# Mutating a minibinder against an SgcJ/EcaC family oxidoreductase

The target, a gammaproteobacterial SgcJ/EcaC family oxidoreductase or one domain of it: MAHSTQVYDAIVAADQAFMAAFHQGNAAAVADLYSRDGQFLQPNGGFVKGRQAIRDTFQAIMDMGAKEIRLAALEVEDYGDTAAEIGTYVLEGDGGQVLDQGKFMVLWHRENGQWRLYRDMINSSMPAH

The starting binder, a 63-residue helical miniprotein: MNYDFVFWLIERILKVNGYKNPEIAKKAEKLLKEAQEVGEKDEKKFSELMKEVAKLVRELLAQ

Predicted structure:
């Protein structure tokens, strides 16, 4: 069954750790939440592979004024040491100004007792230019 | 290094917020285009351009 309270709570806690690292402006801490071979699958572009590239991407996002990312889990499906999450994100600047918003699908891997982002796909829900 | 989402996000921010200060927005857009043309050919120049773009974007958002 896709609904496991223990795994759901653990993934929500991992989302909260992601939001906290982003709030602190700590791109290295954000990247450390990914698996070593994790990937950020960005909209309208190519793959961002590995923690260093992911750190650089989030540093650039923070540098232009992004202050918060708000994550909300909608679904979590438990596959043992893998979990699939669907949720929404809102990227905000100072004062809650919405810079981008959309939905995501994340495959999580449990590594040494810690859930890490393995494949992180986001899709903006804002209109095309 | 793949910055496609970062470029897209900056372009959207400039389009939505540019009315707040068109001169800043125009300068940021010009520097972003220069950064995209430089790309990986000159990593130091690219980094310098992107830092300036980020500063201008922050200034625009603070208007």
């Amino acid at each position: 069954m896709a609904h496991s309270t223990q795994v759901y709570d653990a993934i929500v806690a991992a989302d909260q750790a992601f939001m906290a690292a982003f709030h602190q402006g700590n791109a290295a801490a954000v990247a450390d939440l990914y698996s070593r071979d994790g990937q950020f699958l960005q909209p309208n572009g190519g793959f961002v592979k590995g923690r260093q590239a992911i750190r650089d991407t989030f540093q650039a996002i923070m540098d232009m004024g992004a202050k918060e990312i708000r994550l909300a889990a909608l679904e979590v499906e438990d596959y043992g040491d893998t979990a699939a999450e669907i949720g929404t994100y809102v990227l905000e600047g100072d004062g809650g100004q919405v810079l981008d918003q959309g939905k995501f699908m994340v495959l999580w891997h449990r590594e040494n007792g810690q859930w890490r982002l393995y494949r992180d796909m986001i899709n903006s829900s804002m209109p095309a230019h | 290094m793949n910055y496609d989402f970062v470029f897209w996000l900056i372009e959207r921010i400039l389009k939505v917020n540019g009315y707040k200060n068109p001169e800043i927005a125009k300068k940021a857009e010009k520097l972003l285009k220069e950064a995209q043309e430089v790309g990986e050919k000159d990593e130091k120049k690219f980094s310098e351009l992107m830092k300036e773009v980020a500063k201008l974007v922050r200034e625009l958002l603070a208007q």

The site combines helix, strand and loop. The binder's N-terminus lies between the target's Q42–G46 loop and the helix carrying D56 and A60. Binder helix 1 sets F5 against target F40, P43, I61 and I122, and L9 against M64 and L99, while helix 3 covers target D63–G65. Every structure and binding effect described here comes from computation, not experiment. Each mutant is compared with the reference, the best design up to that point.

## M1N

With M1N, predicted affinity is much higher. Methionine at the tip of the binder's opening loop rests against target D56; asparagine gives that up, and position 1 now forms a backbone hydrogen bond with target Q42. Binder N2 shifts from target G46 to V48 and gains a backbone hydrogen bond with T57, while L9 reaches target D100. The benefit probably comes from a better-seated N-terminus. This mutant becomes the reference.

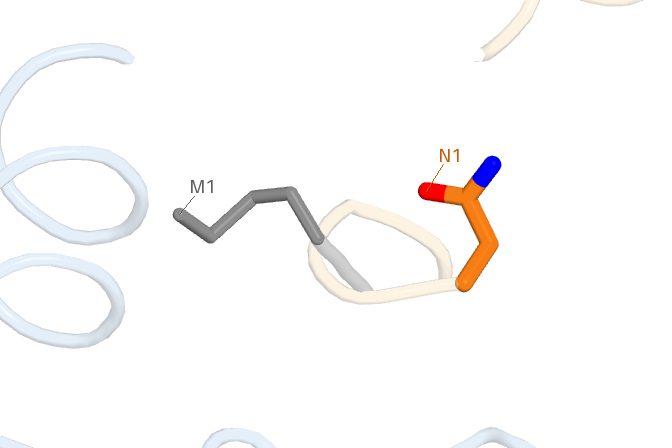
M1N with the old binder overlaid on the new pose, the old side chain gray and the new orange; target residues, blue in these close-ups, are too distant to appear here. Here and below, any dashes link polar atoms that lie close in one sampled model; the description keeps to bonds found in a majority of the models.

## Y3I and L9E

Together, Y3I and L9E rank far lower. In the reference, binder Y3 lies along target D56, T57 and A60, and L9 meets M64, L91 and D100. The mutant has no reliable pose to inspect. A carboxylate among nonpolar side chains and beside an aspartate is plausibly costly, but losing the tyrosine could matter as much.

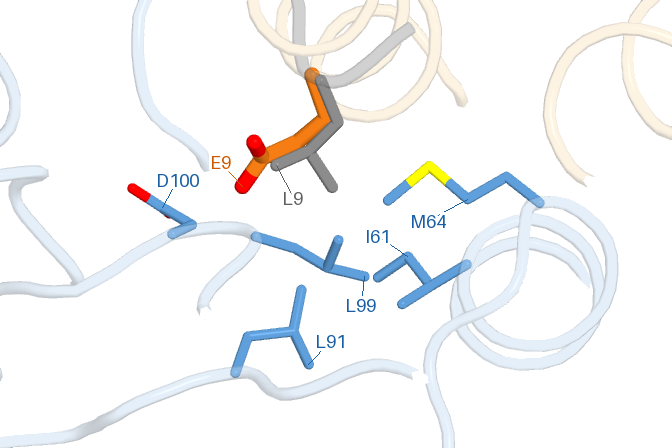
L9E amid target I61, M64, L91, L99 and D100.

## K15Y

K15Y leaves predicted affinity essentially unchanged. This helix 1 lysine only grazes target H129, whereas tyrosine makes proper contact. H129 is the last residue of the chain and may be too mobile to repay the extra contact. The reference keeps lysine.

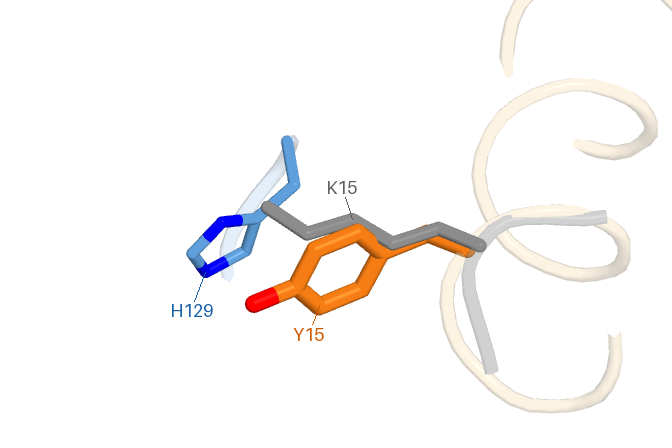
K15Y beside target H129.

## N2R and Y3P

The combination of N2R and Y3P underperforms badly in silico. Arginine finds no lasting replacement for the asparagine's contacts with target V48 and T57, and proline merely brushes Q42 and T57. Binder N1 and D4 also lose their backbone hydrogen bonds with target Q42. The opening loop seems to come unseated, and either mutation could be responsible.

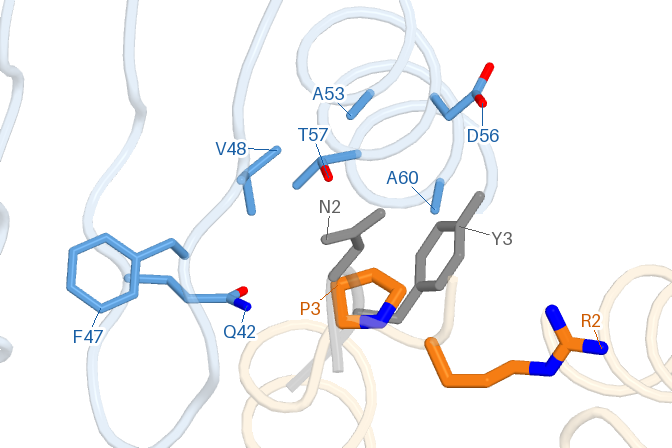
N2R and Y3P near target Q42, V48, D56, T57 and A60.

## D4T and L9M

D4T with L9M is expected to reduce affinity sharply. At the start of helix 1, threonine keeps the contacts with target Q42 and G45 but not the hydrogen bond to the G46 backbone. Methionine still meets target M64 and L91 but misses D100, and binder I13 and V57 both come away from M64. Looser packing may contribute, though the two mutations cannot be separated.

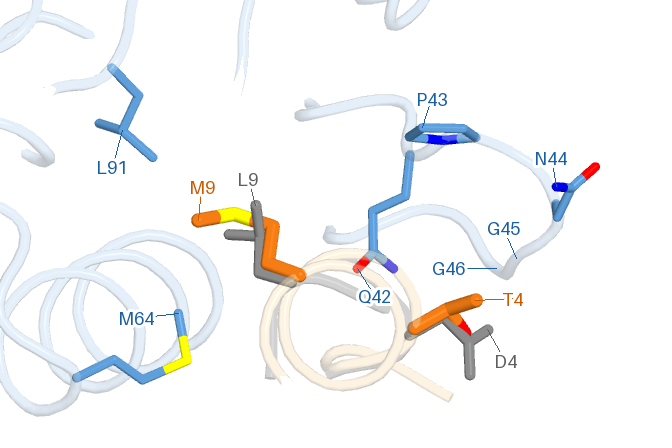
D4T and L9M with the target's Q42–G46 loop, M64 and L91.

## N2H and Y3F

The N2H, Y3F mutant ranks lower. Histidine preserves the contacts with target V48 and T57 and adds A53, and phenylalanine covers the same residues as tyrosine. Binder D4, however, loses its backbone hydrogen bond with target Q42. Even well-matched side chains may therefore disturb the loop's fit.

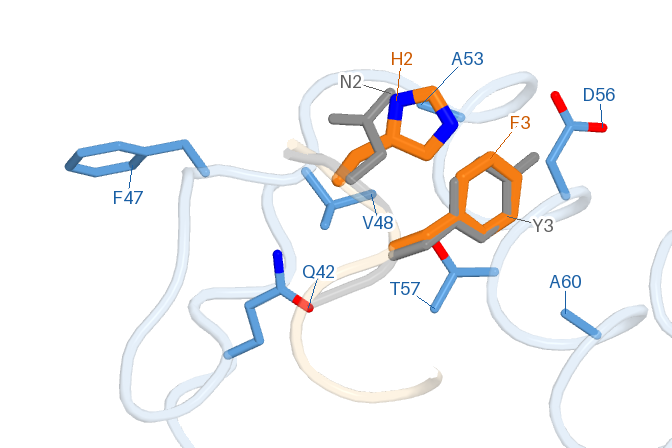
N2H and Y3F near target Q42, V48, A53, D56, T57 and A60.

## D4N

Predicted affinity is lower with D4N. The amide keeps the contacts with target Q42 and G45, but hydrogen-bonds to the backbone of N44 instead of G46. Removing the charge may also weaken the start of helix 1, where aspartate suits the helix dipole. The exchange of partners alone does not explain the result.

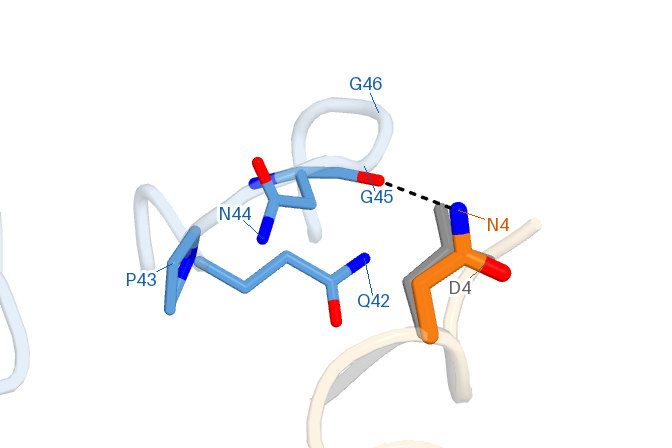
D4N against the target's Q42–G46 loop.

## F5M and N17D

F5M plus N17D ranks far lower. The binder adopts a different pose: position 5 abandons target F40, Q42, P43, I61, D100 and I122 for M105 and M121. Farther along helix 1, aspartate lacks the asparagine's hydrogen bond to target Q97. Losing the rigid ring is a plausible cause of the move, but this pair does not isolate it.

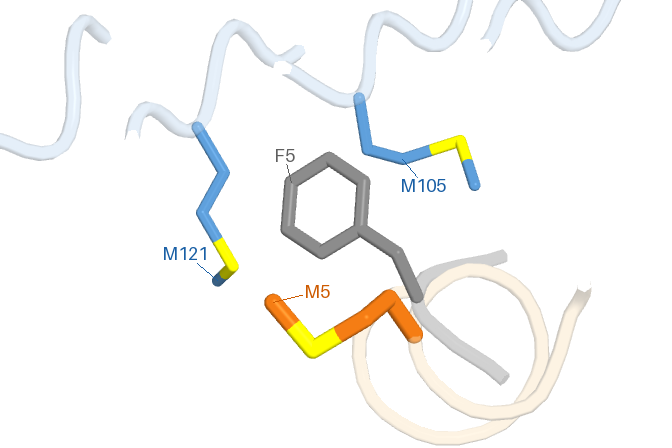
F5M near target M105 and M121, with the old binder overlaid on the new pose.

## R58F

R58F is expected to weaken binding greatly. From helix 3, arginine lies across target M64 and G65 and hydrogen-bonds to the D63 backbone, at the end of a target helix where a positive donor is well suited. Phenylalanine cannot make that bond and contacts target G65, G93 and L99 instead. Binder V6 and L61 gain contacts, but W8, L9 and I13 lose some, suggesting that the arginine helps position the whole binder.

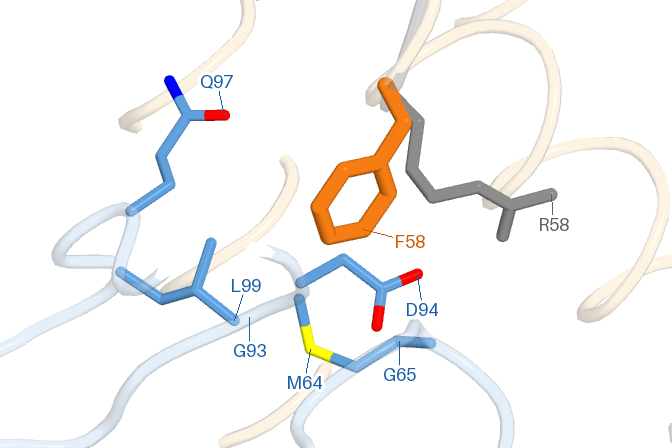
R58F near target M64, G65, G93 and L99, with the old binder overlaid on the new pose.

## L9Q and A54S

L9Q and A54S together underperform in silico. Glutamine gains a hydrogen bond to target D100 but loses L91, and binder V57 parts from target M64. Serine in helix 3 meets target D63 just as alanine does. The new bond may not repay putting an amide in a largely nonpolar patch, although the serine could share the cost.

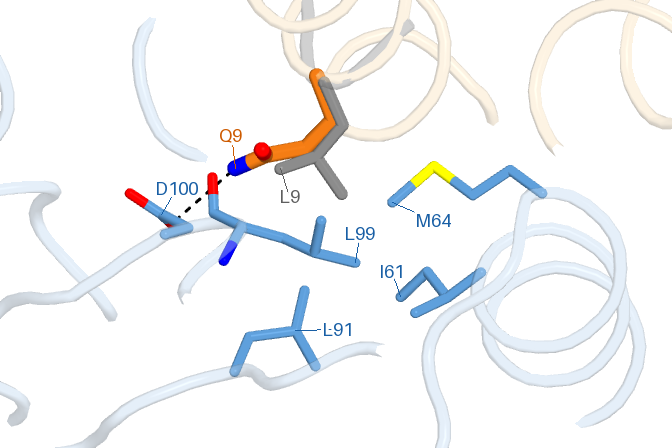
L9Q amid target I61, M64, L91, L99 and D100.

## F5S

F5S alone gives much lower predicted affinity. Serine adds a side-chain hydrogen bond to target Q42 but cannot reach F40, P43, I61, D100 or I122, and binder N2 loses target V48. This single mutation argues that filling the mostly hydrophobic pocket is worth far more than a polar contact at its rim.

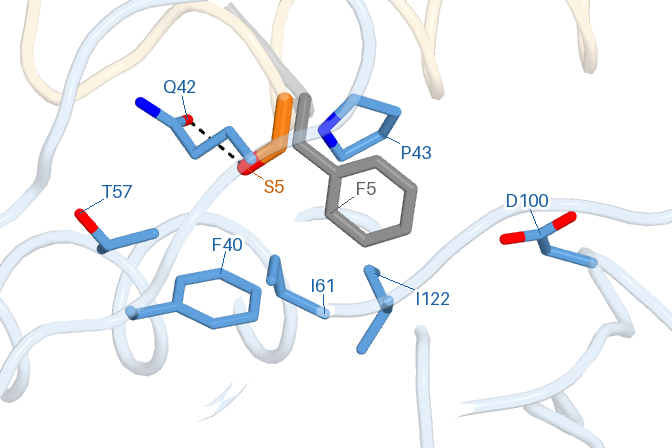
F5S with target F40, Q42, P43, I61, D100 and I122.

## L9F and L61Y

Combining L9F with L61Y ranks far below the reference. Both binder leucines meet the same region of the target, L9 at M64, L91 and D100, and L61 at L99. The aromatic replacements may overcrowd it, but the pose is too uncertain to show a clash or single out either ring.

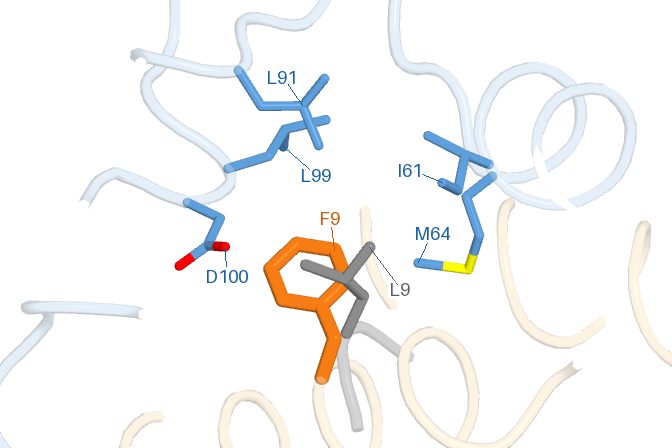
L9F amid target I61, M64, L91, L99 and D100.

## R58L

With R58L, predicted affinity falls steeply. Leucine cannot bond to the target's D63 backbone and scarcely reaches M64 and G65. Binder A54 loses target D63, while I13 and V57 lose M64. As with phenylalanine, hydrophobic bulk appears no substitute for arginine's reach and polar tip.

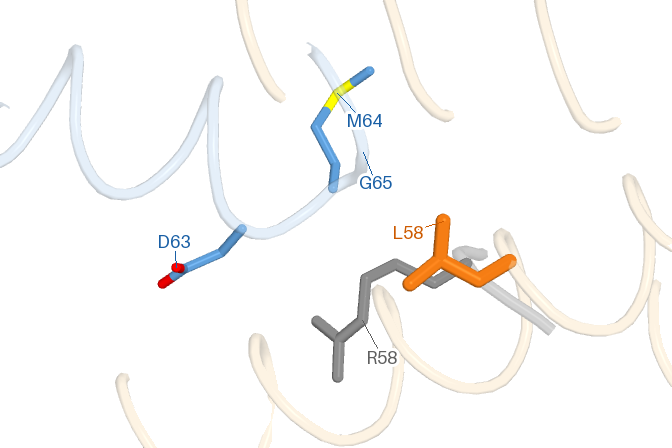
R58L beside target D63, M64 and G65.

## N17H

N17H ranks about level with the reference, which is retained. Histidine loses the hydrogen bond to target Q97 and makes no persistent contact in its place. That peripheral bond seems dispensable, which points toward F5M in the earlier pair without clearing the charged N17D.

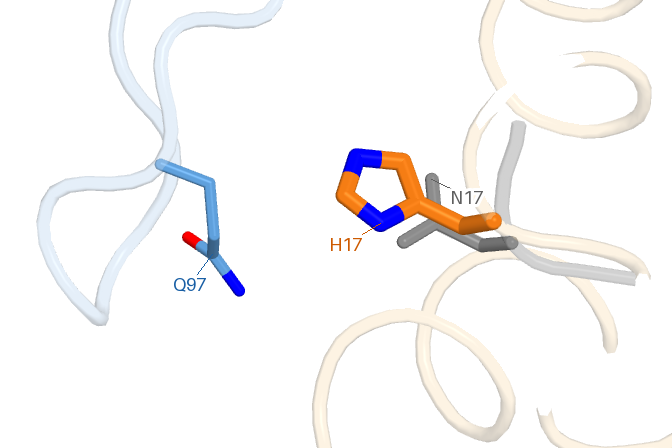
N17H near target Q97.

## D4G and I13V

D4G with I13V is expected to enhance affinity. Glycine keeps the backbone hydrogen bond with target Q42 but gives up the aspartate's contacts with G45 and G46. New main-chain hydrogen bonds join binder N1 to target G46 and binder F5 to target P43, and V6 reaches target I61. In mid-helix 1, valine only skims target M64, which isoleucine contacted, and binder L9 leaves M64 too.

Having no side chain at position 4 may let the two backbones approach in a way that threonine and asparagine cannot. Neither mutation is tested alone, so the credit belongs to the pair, and both enter the reference.

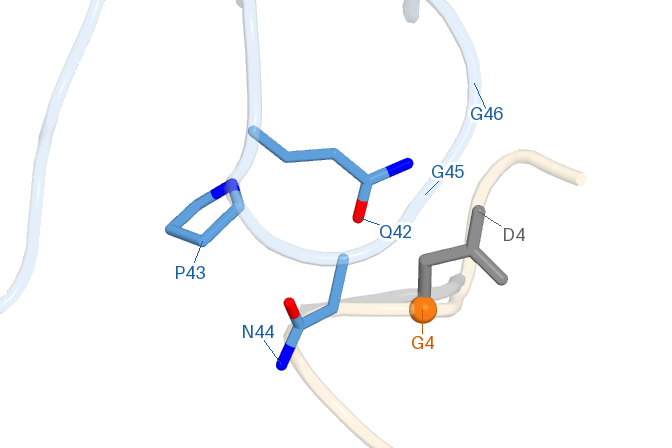
D4G against the target's Q42–G46 loop.

## Y3A

Y3A underperforms the new reference by a wide margin in silico. Alanine cannot span the gap to target D56 and A60. Binder N1 and N2 lose backbone hydrogen bonds with target Q42 and T57, respectively, and V6 loses target I61. The ring probably braces the opening loop against the target helix.

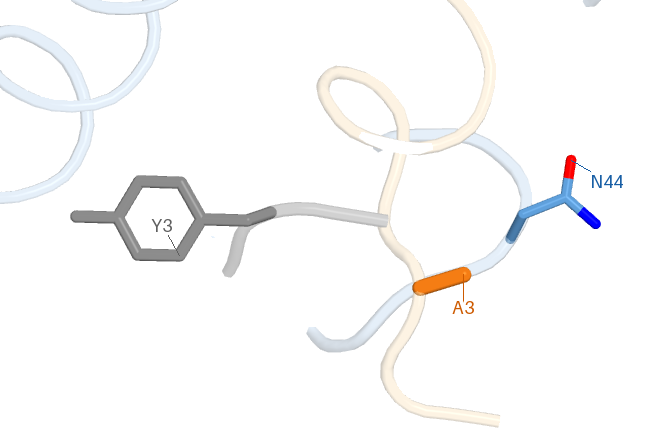
Y3A with target N44, the old binder overlaid on the new pose.

## Y3A and F5S

Pairing Y3A with F5S is expected to reduce affinity heavily. Alanine again loses touch with the target, and serine trades the pocket contacts for a hydrogen bond to target T57. Binder W8 moves onto target Q42 and P43, but N1 and N2 lose their bonds to the target loop. Both mutations rank far lower singly, and this rearrangement offers no rescue.

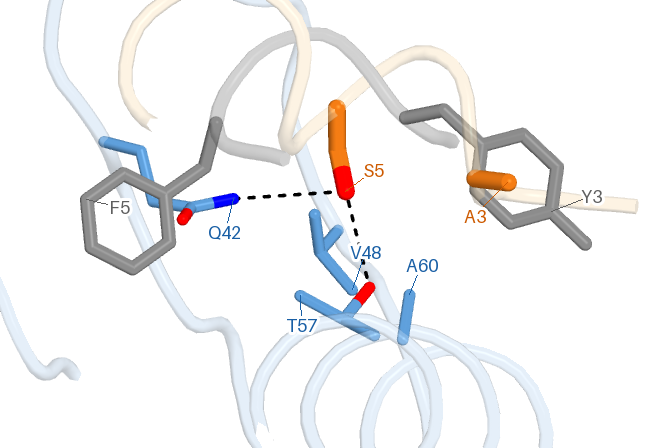
Y3A and F5S near target Q42, V48, T57 and A60, with the old binder overlaid on the new pose.

## The final design

The best design carries M1N, D4G and I13V. It ranks far above the start, and its interface is predicted with confidence.

Final sequence: NNYGFVFWLIERVLKVNGYKNPEIAKKAEKLLKEAQEVGEKDEKKFSELMKEVAKLVRELLAQ

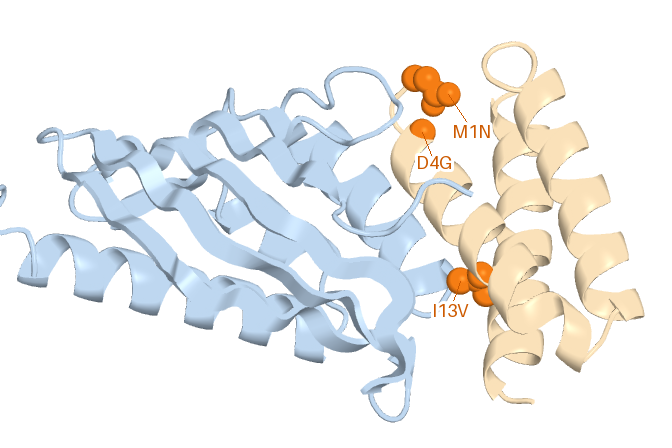
The final complex, with the target pale blue, the binder pale orange and the mutated side chains as orange spheres.

## What this target wants

The predictions favor a binder whose N-terminal backbone hydrogen-bonds closely with target Q42, P43, G46 and T57. Asparagines at positions 1 and 2 and glycine at 4 support this arrangement, with glycine tested only alongside valine at 13.

They also favor keeping the binder's anchors: tyrosine at 3 against target D56 and A60, phenylalanine at 5 in the pocket of F40, I61 and I122, and arginine at 58 bonding to the D63 backbone. Leucine looks the safest choice at 9, beside target L91, although every alternative comes with a second mutation. Binder W8 and R12 contact the target's C-terminal region but remain untested, while positions 15 and 17 each tolerate a substitution without benefit.

The predicted liabilities are small side chains at 3 or 5, hydrophobic replacements at 58, asparagine at 4, and polar bonds gained at the expense of hydrophobic packing.